Shaping a Minibinder Interface on Immunity Protein 51

The binder covered a patch of Immunity protein 51, from Cytophagales, made up of a β-sheet face and the loops and helical segments around it. This surface mixed aromatic and aliphatic side chains with polar and charged ones.

Target sequence: MENIFPFKVYAIPEHLRVENALFGITANVESDPALEGYFYLFEKYGFGGGGLSWEEHITTILEEEAPVLLDQIQGFSTPATLLFYADSEDAVRRFMQLIVPIFADLGKLNKYFSQTDPSDFFE

Starting binder, 79 residues in three helices: MSRLAKIMEPKLPAYLQFDLPGMSDEELKSFARPAALDFMRYLRMVYGEDAVSEEDFEEIYEMFLKAFKEIIEKDKEAQ

Structure prediction before any mutation:
């Protein structure tokens, strides 16, 4: 069984779908107590740490590592919630394979942030 | 459909992670409040600080409450 922390995944029923959005990928960045420490880490590097901030960083990683995947997912985050829609189980699997190793814990994310240029991010 | 409703609608499936049909009317009202406030923050961040005011809260709150009730009704019809 694959561990996908900090994300949750759920299927979107057909009557509630937007376009080809079969799955939702979320992180409840303001309300999930397991994610409380992430705000402090984002703040350390000058980032907002809300859902739009998570989306910006994740989109940047995907642009560099798997740009084709960005044709299969769409971001609709709010300040309280990271949200991507994915068009397939394969898109979800590929997202998790690339993003979970970076976001899985604060030590790994701190390493990633220490190697980024904060001037490239606005959220 | 209004402009605000069109912006809100693609974000609504995020709330499917919660048990909306299991909530009482009072629980739905309590749940719609933070959803509306979060949406107002989104609007300010994306469309500017003047995109919404405190007066818009009640309209946006009612939009979320209506949308949650419609999700519950559509789930019943799909069963």
């Amino acid at each position: 069984m694959e561990n996908i922390f900090p994300f949750k995944v759920y299927a979107i029923p057909e009557h509630l779908r937007v376009e080809n959005a079969l799955f939702g990928i979320t992180a409840n960045v303001e309300s999930d107590p397991a994610l409380e420490g992430y705000f402090y880490l984002f703040e350390k590097y000058g980032f907002g740490g809300g859902g739009l901030s998570w989306e910006e960083h994740i989109t940047t990683i995907l642009e560099e590592e798997a740009p084709v995947l960005l044709d299969q997912i769409q971001g609709f985050s709010t300040p309280a919630t990271l949200l991507f829609y994915a068009d397939s189980e394969d898109a979800v699997r590929r997202f998790m394979q690339l993003i979970v190793p970076i976001f899985a814990d604060l030590g790994k994310l701190n390493k990633y942030f220490s190697q980024t240029d904060p001037s490239d991010f606005f959220e | 459909m209004s402009r605000l409703a069109k912006i809100m609608e693609p974000k609504l499936p995020a709330y499917l992670q919660f048990d909306l049909p299991g909530m009482s009317d009072e629980e739905l009202k309590s749940f719609a409040r933070p959803a509306a406030l979060d949406f107002m923050r989104y609007l300010r961040m994306v469309y500017g600080e003047d995109a919404v005011s405190e007066e818009d809260f009640e309209e946006i709150y009612e939009m979320f409450l209506k949308a949650f009730k419609e999700i519950i009704e559509k789930d019943k019809e799909a069963q």

All structures and binding outcomes described here were computed, not measured.

In the starting model, the binder's first helix lay against the sheet, near target Tyr10, Leu83 and Tyr85. Its second helix met target Glu30, Leu52 and the loop from Thr78 to Ala80, and its third reached target His15 and Leu16. Each trial altered the best design so far, called the baseline, and was compared with it.

Trial 1. With Lys11→Ile + Gln17→Asn + Arg41→His, the binder was predicted to bind much less strongly. Binder Lys11 had hydrogen-bonded to the backbone of target Phe76 and Ser77, Gln17 to target Asn28, and Arg41 had formed a salt bridge with target Glu30. Isoleucine has no side-chain donor, and the other replacements were shorter, so all three links may have suffered. The variant could not be placed reliably on the target, and the starting design remained the baseline.

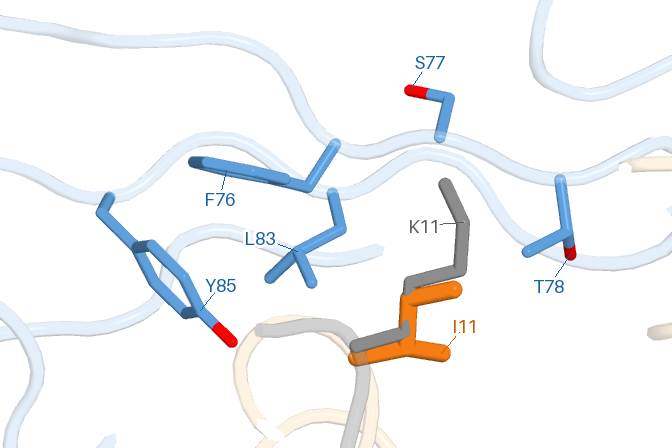
Binder Lys11→Ile, with the old side chain gray, the new one orange, and target Phe76, Ser77, Thr78, Leu83 and Tyr85 blue. In every panel, a dashed line is a polar contact in that particular model; some don't hold up in repeat predictions, and the text doesn't count them.

Trial 2. For Lys11→Val + Pro13→Val + Gln17→Glu, the computed verdict was strongly destabilizing for binding. Binder Glu17 gained a salt bridge to target Lys8, but Val11 lost the hydrogen bonds to the target loop, and Val13 lacked proline's backbone bond to target Tyr10. The binder shifted, and its Pro10 lost a backbone bond to target Tyr85. These losses apparently outweighed the new charge pair, and the set was dropped.

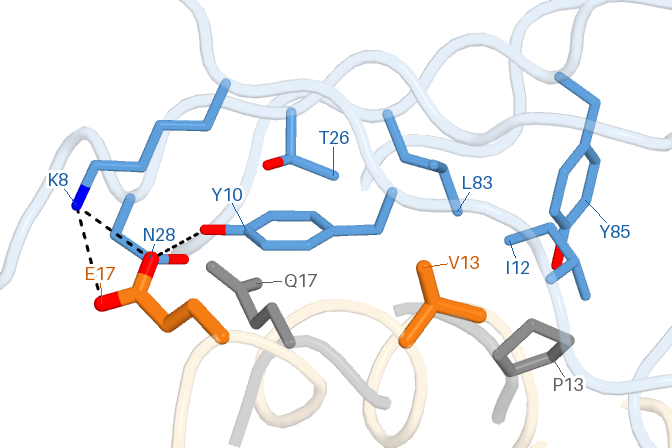
Binder Gln17→Glu and Pro13→Val beside target Lys8, Tyr10, Ile12, Asn28 and Tyr85.

Trial 3. The combination Ala14→Gly + Phe18→His + Tyr42→Glu gave a much looser predicted binder than the baseline. Binder Ala14 had rested on target Leu83 and Tyr42 on target Leu52, while Phe18 only grazed target Asn28. No dependable complex emerged. Glycine may have loosened the first helix, and glutamate would be a poor partner for leucine, but the effects could not be separated.

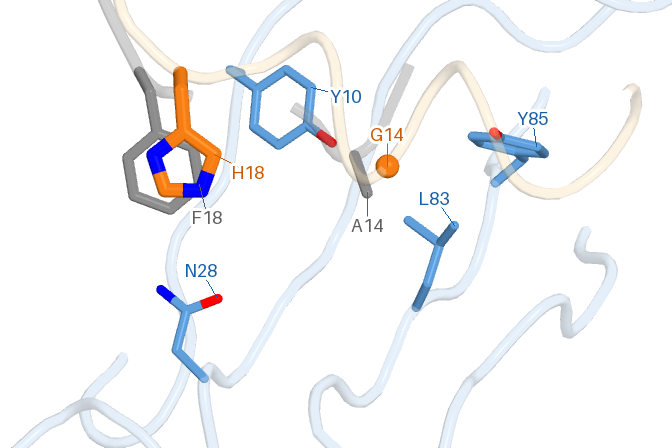
Binder Ala14→Gly and Phe18→His, overlaid on the earlier pose near target Tyr10, Asn28, Leu83 and Tyr85.

Trial 4. With Pro10→Thr + Phe18→His + Arg41→Thr introduced, predicted affinity fell steeply. Binder Pro10 had lain against target Phe76, and Arg41 had covered target Pro79 while pairing with Glu30. Threonine, short and uncharged, could not reproduce that salt bridge. This was only one plausible cause, since three residues changed and the binder's placement became uncertain.

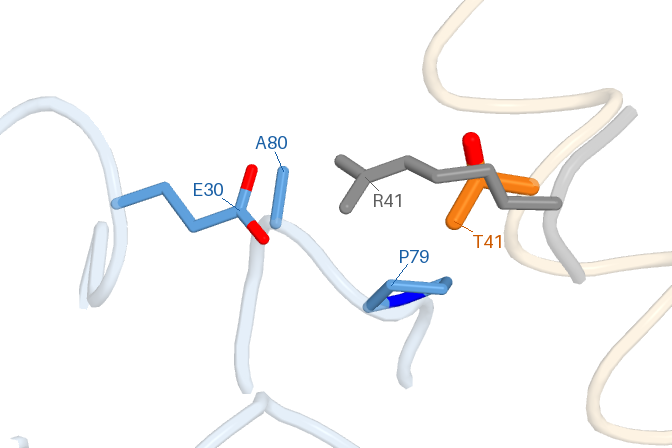
Binder Arg41→Thr, overlaid on the earlier pose near target Glu30, Pro79 and Ala80.

Trial 5. The Met1→His variant looked neither better nor worse than the baseline in the prediction. Neither side chain at the binder's amino terminus kept contact with the target, which probably explained the indifference, although the binder did shift. The change was not retained.

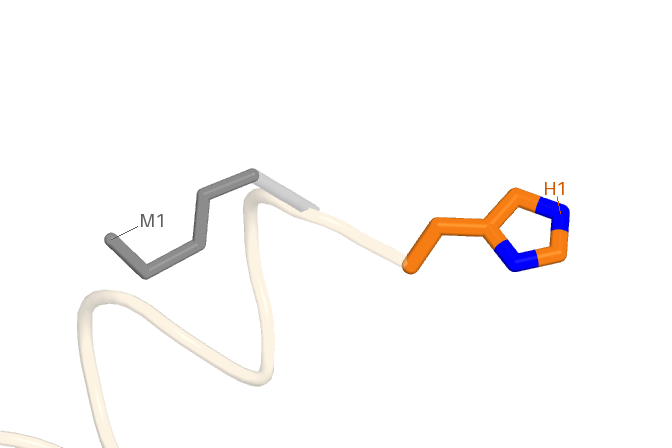
Binder Met1→His, with the old binder overlaid on the new pose and no target residue close enough to draw.

Trial 6. Given Leu16→Lys, the binder was expected to bind far less strongly. Binder Leu16, at the end of the first helix, had nestled against Tyr10 and Leu16 of the target. Lysine would bring a charge into that largely nonpolar contact, a likely reason why no reliable binding arrangement was found.

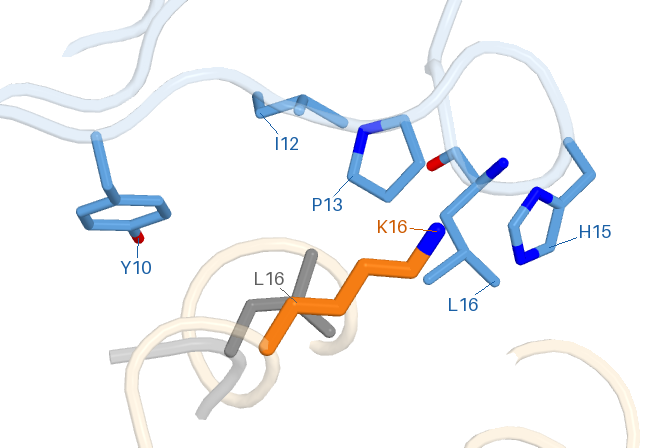
Binder Leu16→Lys, overlaid on the earlier pose near target Tyr10, Ile12, Pro13, His15 and Leu16.

Trial 7. Asp75→Asn was computed to be roughly neutral for binding. Binder Asp75, in the third helix, had only brushed target His15, and asparagine made no lasting contact, so the charge seemed dispensable. The modelled binder adopted a different pose, which these contacts did not explain. The baseline stood.

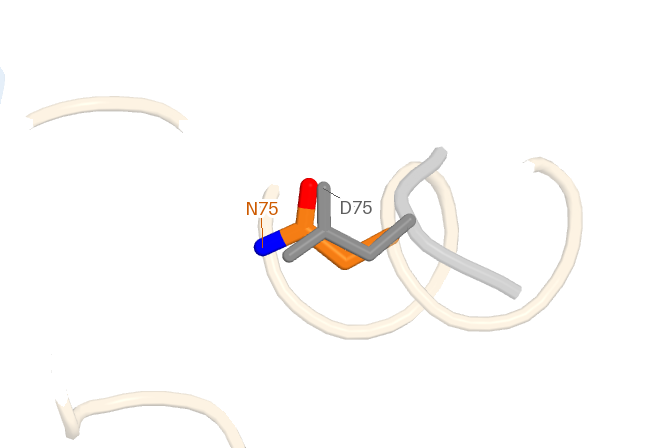
Binder Asp75→Asn, with the old binder overlaid on the new pose and no target residue within drawing range.

Trial 8. Leu16→Asp produced a far looser predicted binder than the baseline, with no trustworthy placement. A short carboxylate was unlikely to replace leucine's packing against target Tyr10 and Leu16. Since charges of both signs had fared badly, the site appeared to need a hydrophobic side chain.

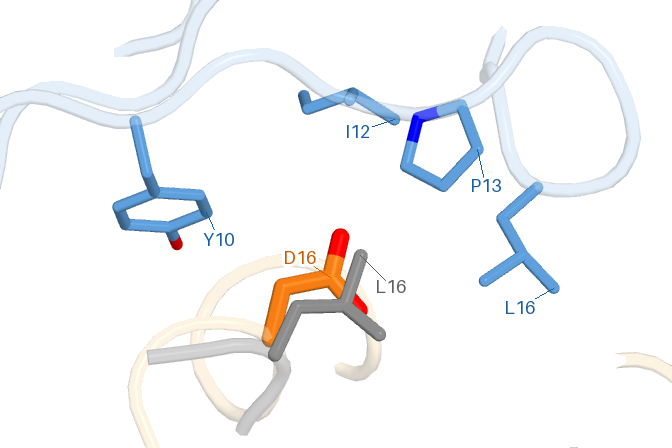
Binder Leu16→Asp, overlaid on the earlier pose near target Tyr10, Ile12, Pro13 and Leu16.

Trial 9. After Lys11→Val + Leu28→Ile + Tyr47→Leu, predicted affinity fell. Binder Val11 touched target Phe76 and Thr78 but could not make lysine's hydrogen bonds to the loop backbone. Binder positions 28 and 47 had no regular target contact before or after. Elsewhere, packing was gained on target Leu83, Thr81 and Thr78, while binder Gln17 parted from target Tyr10 and binder Tyr42 from target Leu52. The missing hydrogen bonds offered the most direct explanation, though the other changes could have contributed.

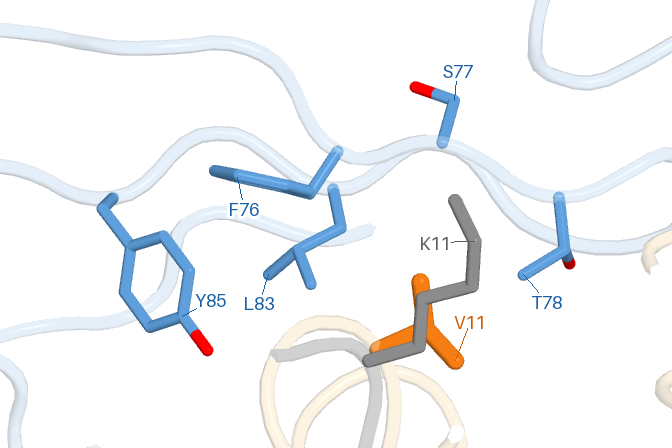
Binder Lys11→Val beside target Phe76, Ser77 and Thr78.

Trial 10. The Lys11→His + Ala14→Thr + Arg41→Ala variant looked like a much worse binder in the model, and its position was poorly defined. Alanine removed the charge that had paired with target Glu30, histidine may not have reached the target loop backbone, and β-branched threonine may have crowded target Leu83. None could be blamed alone.

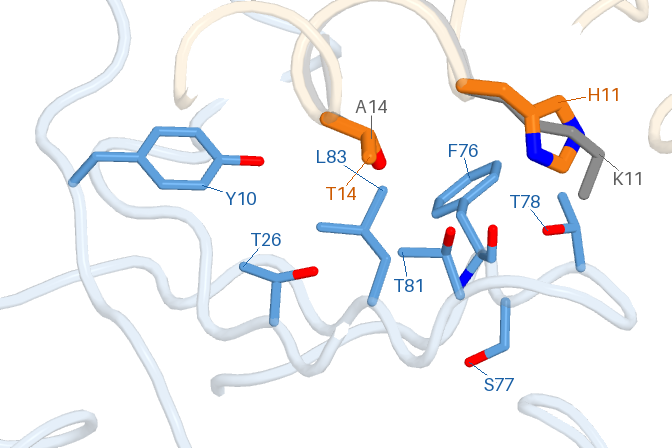
Binder Lys11→His and Ala14→Thr beside target Tyr10, Phe76, Ser77, Thr78, Thr81 and Leu83.

Trial 11. With Glu9→Met, the binder was predicted to bind more strongly. Neither residue at this first-helix position held a contact with the target. Neighboring binder Pro10 gained packing on target Val18, while binder Ala14 left target Leu83. The contacts did not clearly explain the gain, which may have come from a small adjustment of the helix. Met9 was carried forward in the new baseline.

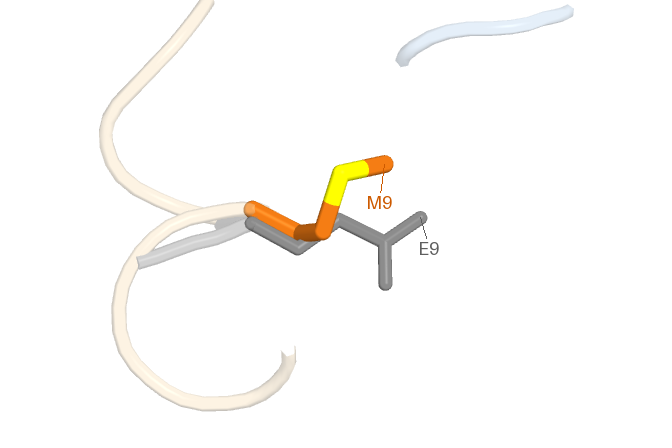
Binder Glu9→Met, with no target residue near enough to be drawn.

Trial 12. Leu16→Lys, now made alongside Met9, was computed to be strongly destabilizing for binding. The binder's leucine had contacted target Tyr10, Pro13 and Leu16. Lysine kept none of these partners, and the binder settled in a different pose, again suggesting that this patch resisted a charge. Leucine stayed.

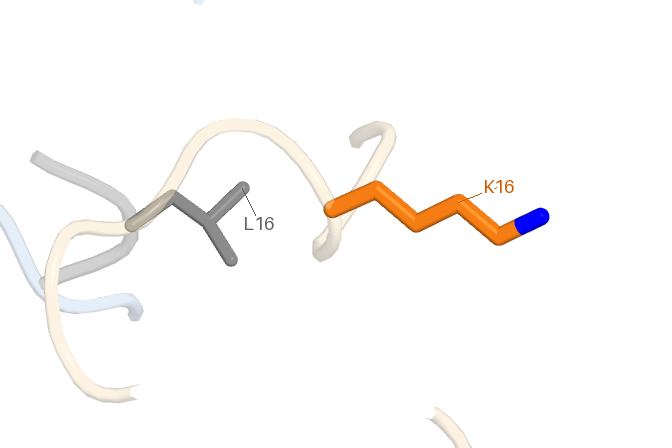
Binder Leu16→Lys, with the old binder overlaid on the new pose and no target residue close enough to show.

Trial 13. Asp38→Met yielded a much looser predicted binder than the baseline. From the second helix, binder Asp38 had hydrogen-bonded to target Thr78 and the backbone of Ala80, despite lying near the like charge of target Glu30. Methionine removed that possible repulsion, yet no well-defined complex resulted. The hydrogen bonds probably mattered more than the charge conflict.

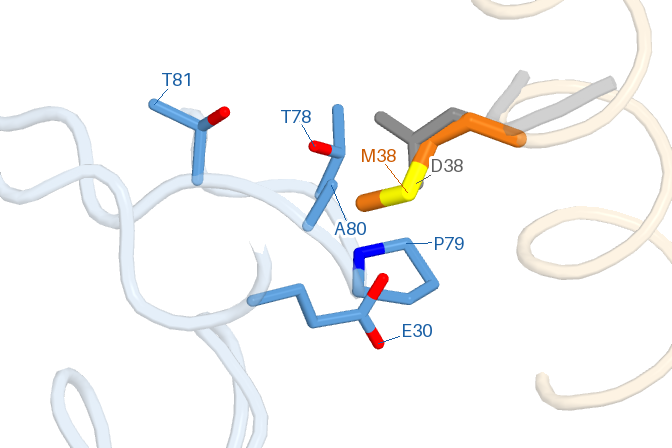
Binder Asp38→Met, overlaid on the earlier pose near target Glu30, Thr78 and Ala80.

Trial 14. With Asp38→Lys introduced, predicted affinity dropped sharply. Lysine might in principle have paired with target Glu30, but the binder found no reliable position. Being long and a hydrogen-bond donor, lysine presumably could not stand in for a compact acceptor against target Thr78 and Ala80. Aspartate was kept.

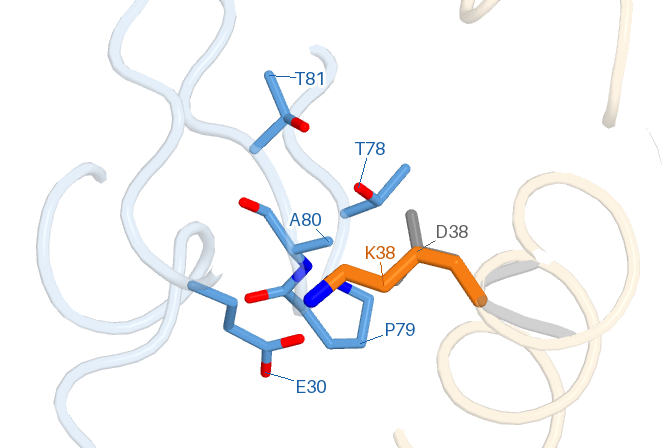
Binder Asp38→Lys, overlaid on the earlier pose near target Glu30, Thr78 and Ala80.

Trial 15. The Pro10→Leu + Gln17→Glu + Met45→Glu variant looked like a better binder than the baseline in the prediction. Binder Leu10 preserved proline's contacts with target Val18, Phe76 and Tyr85. Binder Glu17, in the loop after the first helix, retained target Tyr10 and Asn28 as partners and added a salt bridge to Lys8 and a hydrogen bond to Thr26. Binder Glu45 still touched target Leu52, but lost target Pro79 and sat near the like charge of target Glu123. The first helix also traded contacts: its Leu12 replaced its Leu16 against target Leu16, and its Pro13 gained target Leu83 while losing the backbone bond to target Tyr10. Glu17 had the clearest chemical advantage, but this trial did not isolate it. All three changes entered the baseline.

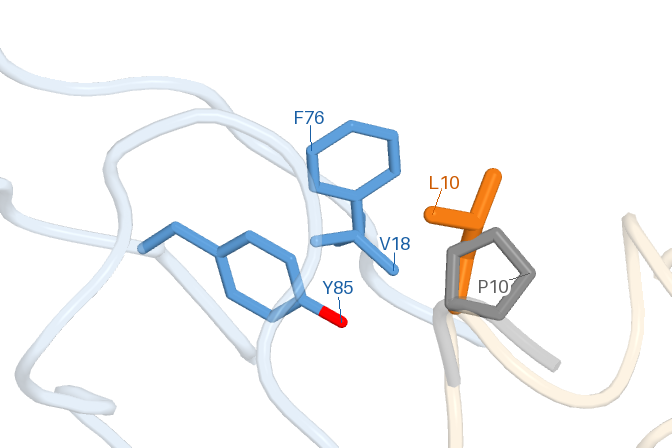
Binder Pro10→Leu beside target Val18, Phe76 and Tyr85.

Trial 16. With the reversion Glu17→Gln, the binder was expected to bind much less strongly. Glutamine kept the contacts with target Tyr10 and Asn28 but lost those with Lys8 and Thr26, and the first helix largely returned to its earlier contacts. Because the two side chains are almost equal in size, this single change pointed to the carboxylate as important in this baseline. Glu17 was retained.

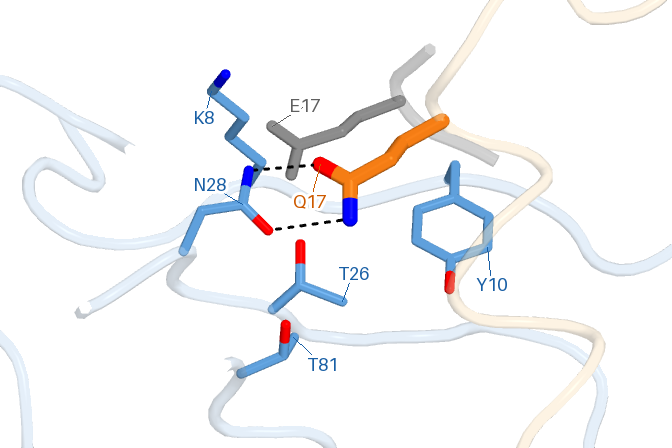
Binder Glu17→Gln beside target Lys8, Tyr10, Thr26, Asn28 and Thr81.

Trial 17. For Tyr15→Phe + Glu17→Gln + Phe18→Tyr, the computed verdict was destabilizing for binding. The salt bridge to target Lys8 disappeared again, although binder Gln17 now hydrogen-bonded to both target Thr26 and Asn28. Binder Tyr18 added a bond to target Asn28, and position 15 stayed out of regular contact. The extra hydrogen bonds may have softened the loss relative to the reversion alone, but the baseline remained ahead.

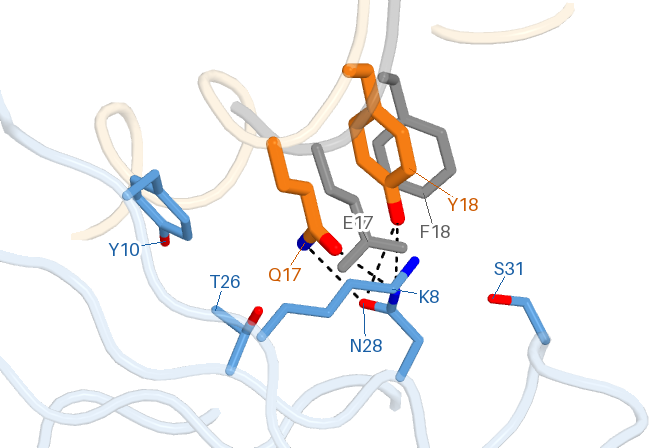
Binder Glu17→Gln and Phe18→Tyr beside target Lys8, Tyr10, Thr26, Asn28 and Ser31.

Trial 18. The combination Glu17→Thr + Asp38→Asn + Ile71→Gln gave a far looser predicted binder than the baseline. In a different pose, binder Thr17 kept only its packing on target Tyr10. Binder Asn38 bonded to the backbone of target Phe76 instead of to Thr78 and Ala80, and binder Gln71 lost isoleucine's contact with target Leu16. Weakening three separate parts of the interface probably accounted for the result, in unknown proportions.

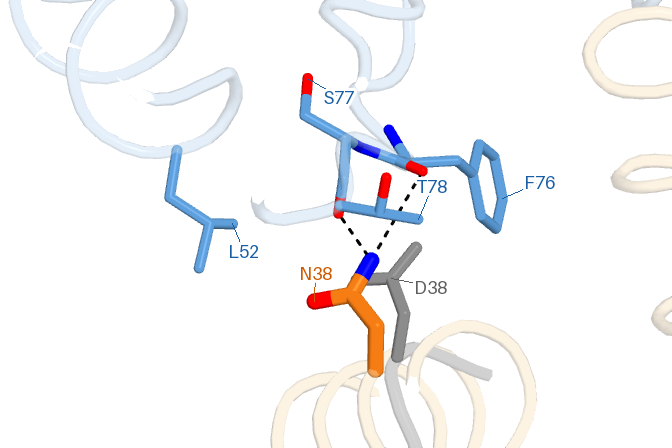
Binder Asp38→Asn, with the old binder overlaid on the new pose near target Leu52, Phe76, Ser77 and Thr78.

The best design was that of trial 15, carrying Glu9→Met + Pro10→Leu + Gln17→Glu + Met45→Glu. It was predicted to bind far better than the starting design, and its interface was modelled with confidence.

Final sequence: MSRLAKIMMLKLPAYLEFDLPGMSDEELKSFARPAALDFMRYLREVYGEDAVSEEDFEEIYEMFLKAFKEIIEKDKEAQ

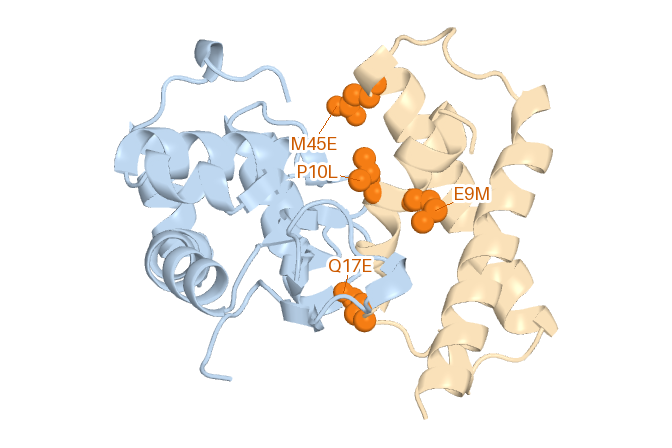
The final complex, with the target pale blue, the binder pale orange and the side chains that differ from the start as orange spheres.

On this target, the predictions favored three binder side chains most clearly: glutamate at 17, pairing with target Lys8 and bonding to Thr26 and Asn28; hydrophobic leucine at 16, against target Tyr10, Ile12 and Pro13; and compact aspartate at 38, bonding to target Thr78 and the Ala80 backbone. They also favored methionine over glutamate at binder position 9, apparently through an indirect effect.

With less certainty, because these positions changed only in combinations, they favored keeping binder Lys11 for the backbone of target Phe76 and Ser77, binder Arg41 for target Glu30, and nonpolar or aromatic packing at binder positions 10, 13, 14, 42 and 71. Binder Leu10 and Glu45 were compatible with the best design but had no demonstrated benefit of their own. The changes to avoid, by these predictions, were a charge at 16, a long side chain at 38, and loss of the negative charge at 17.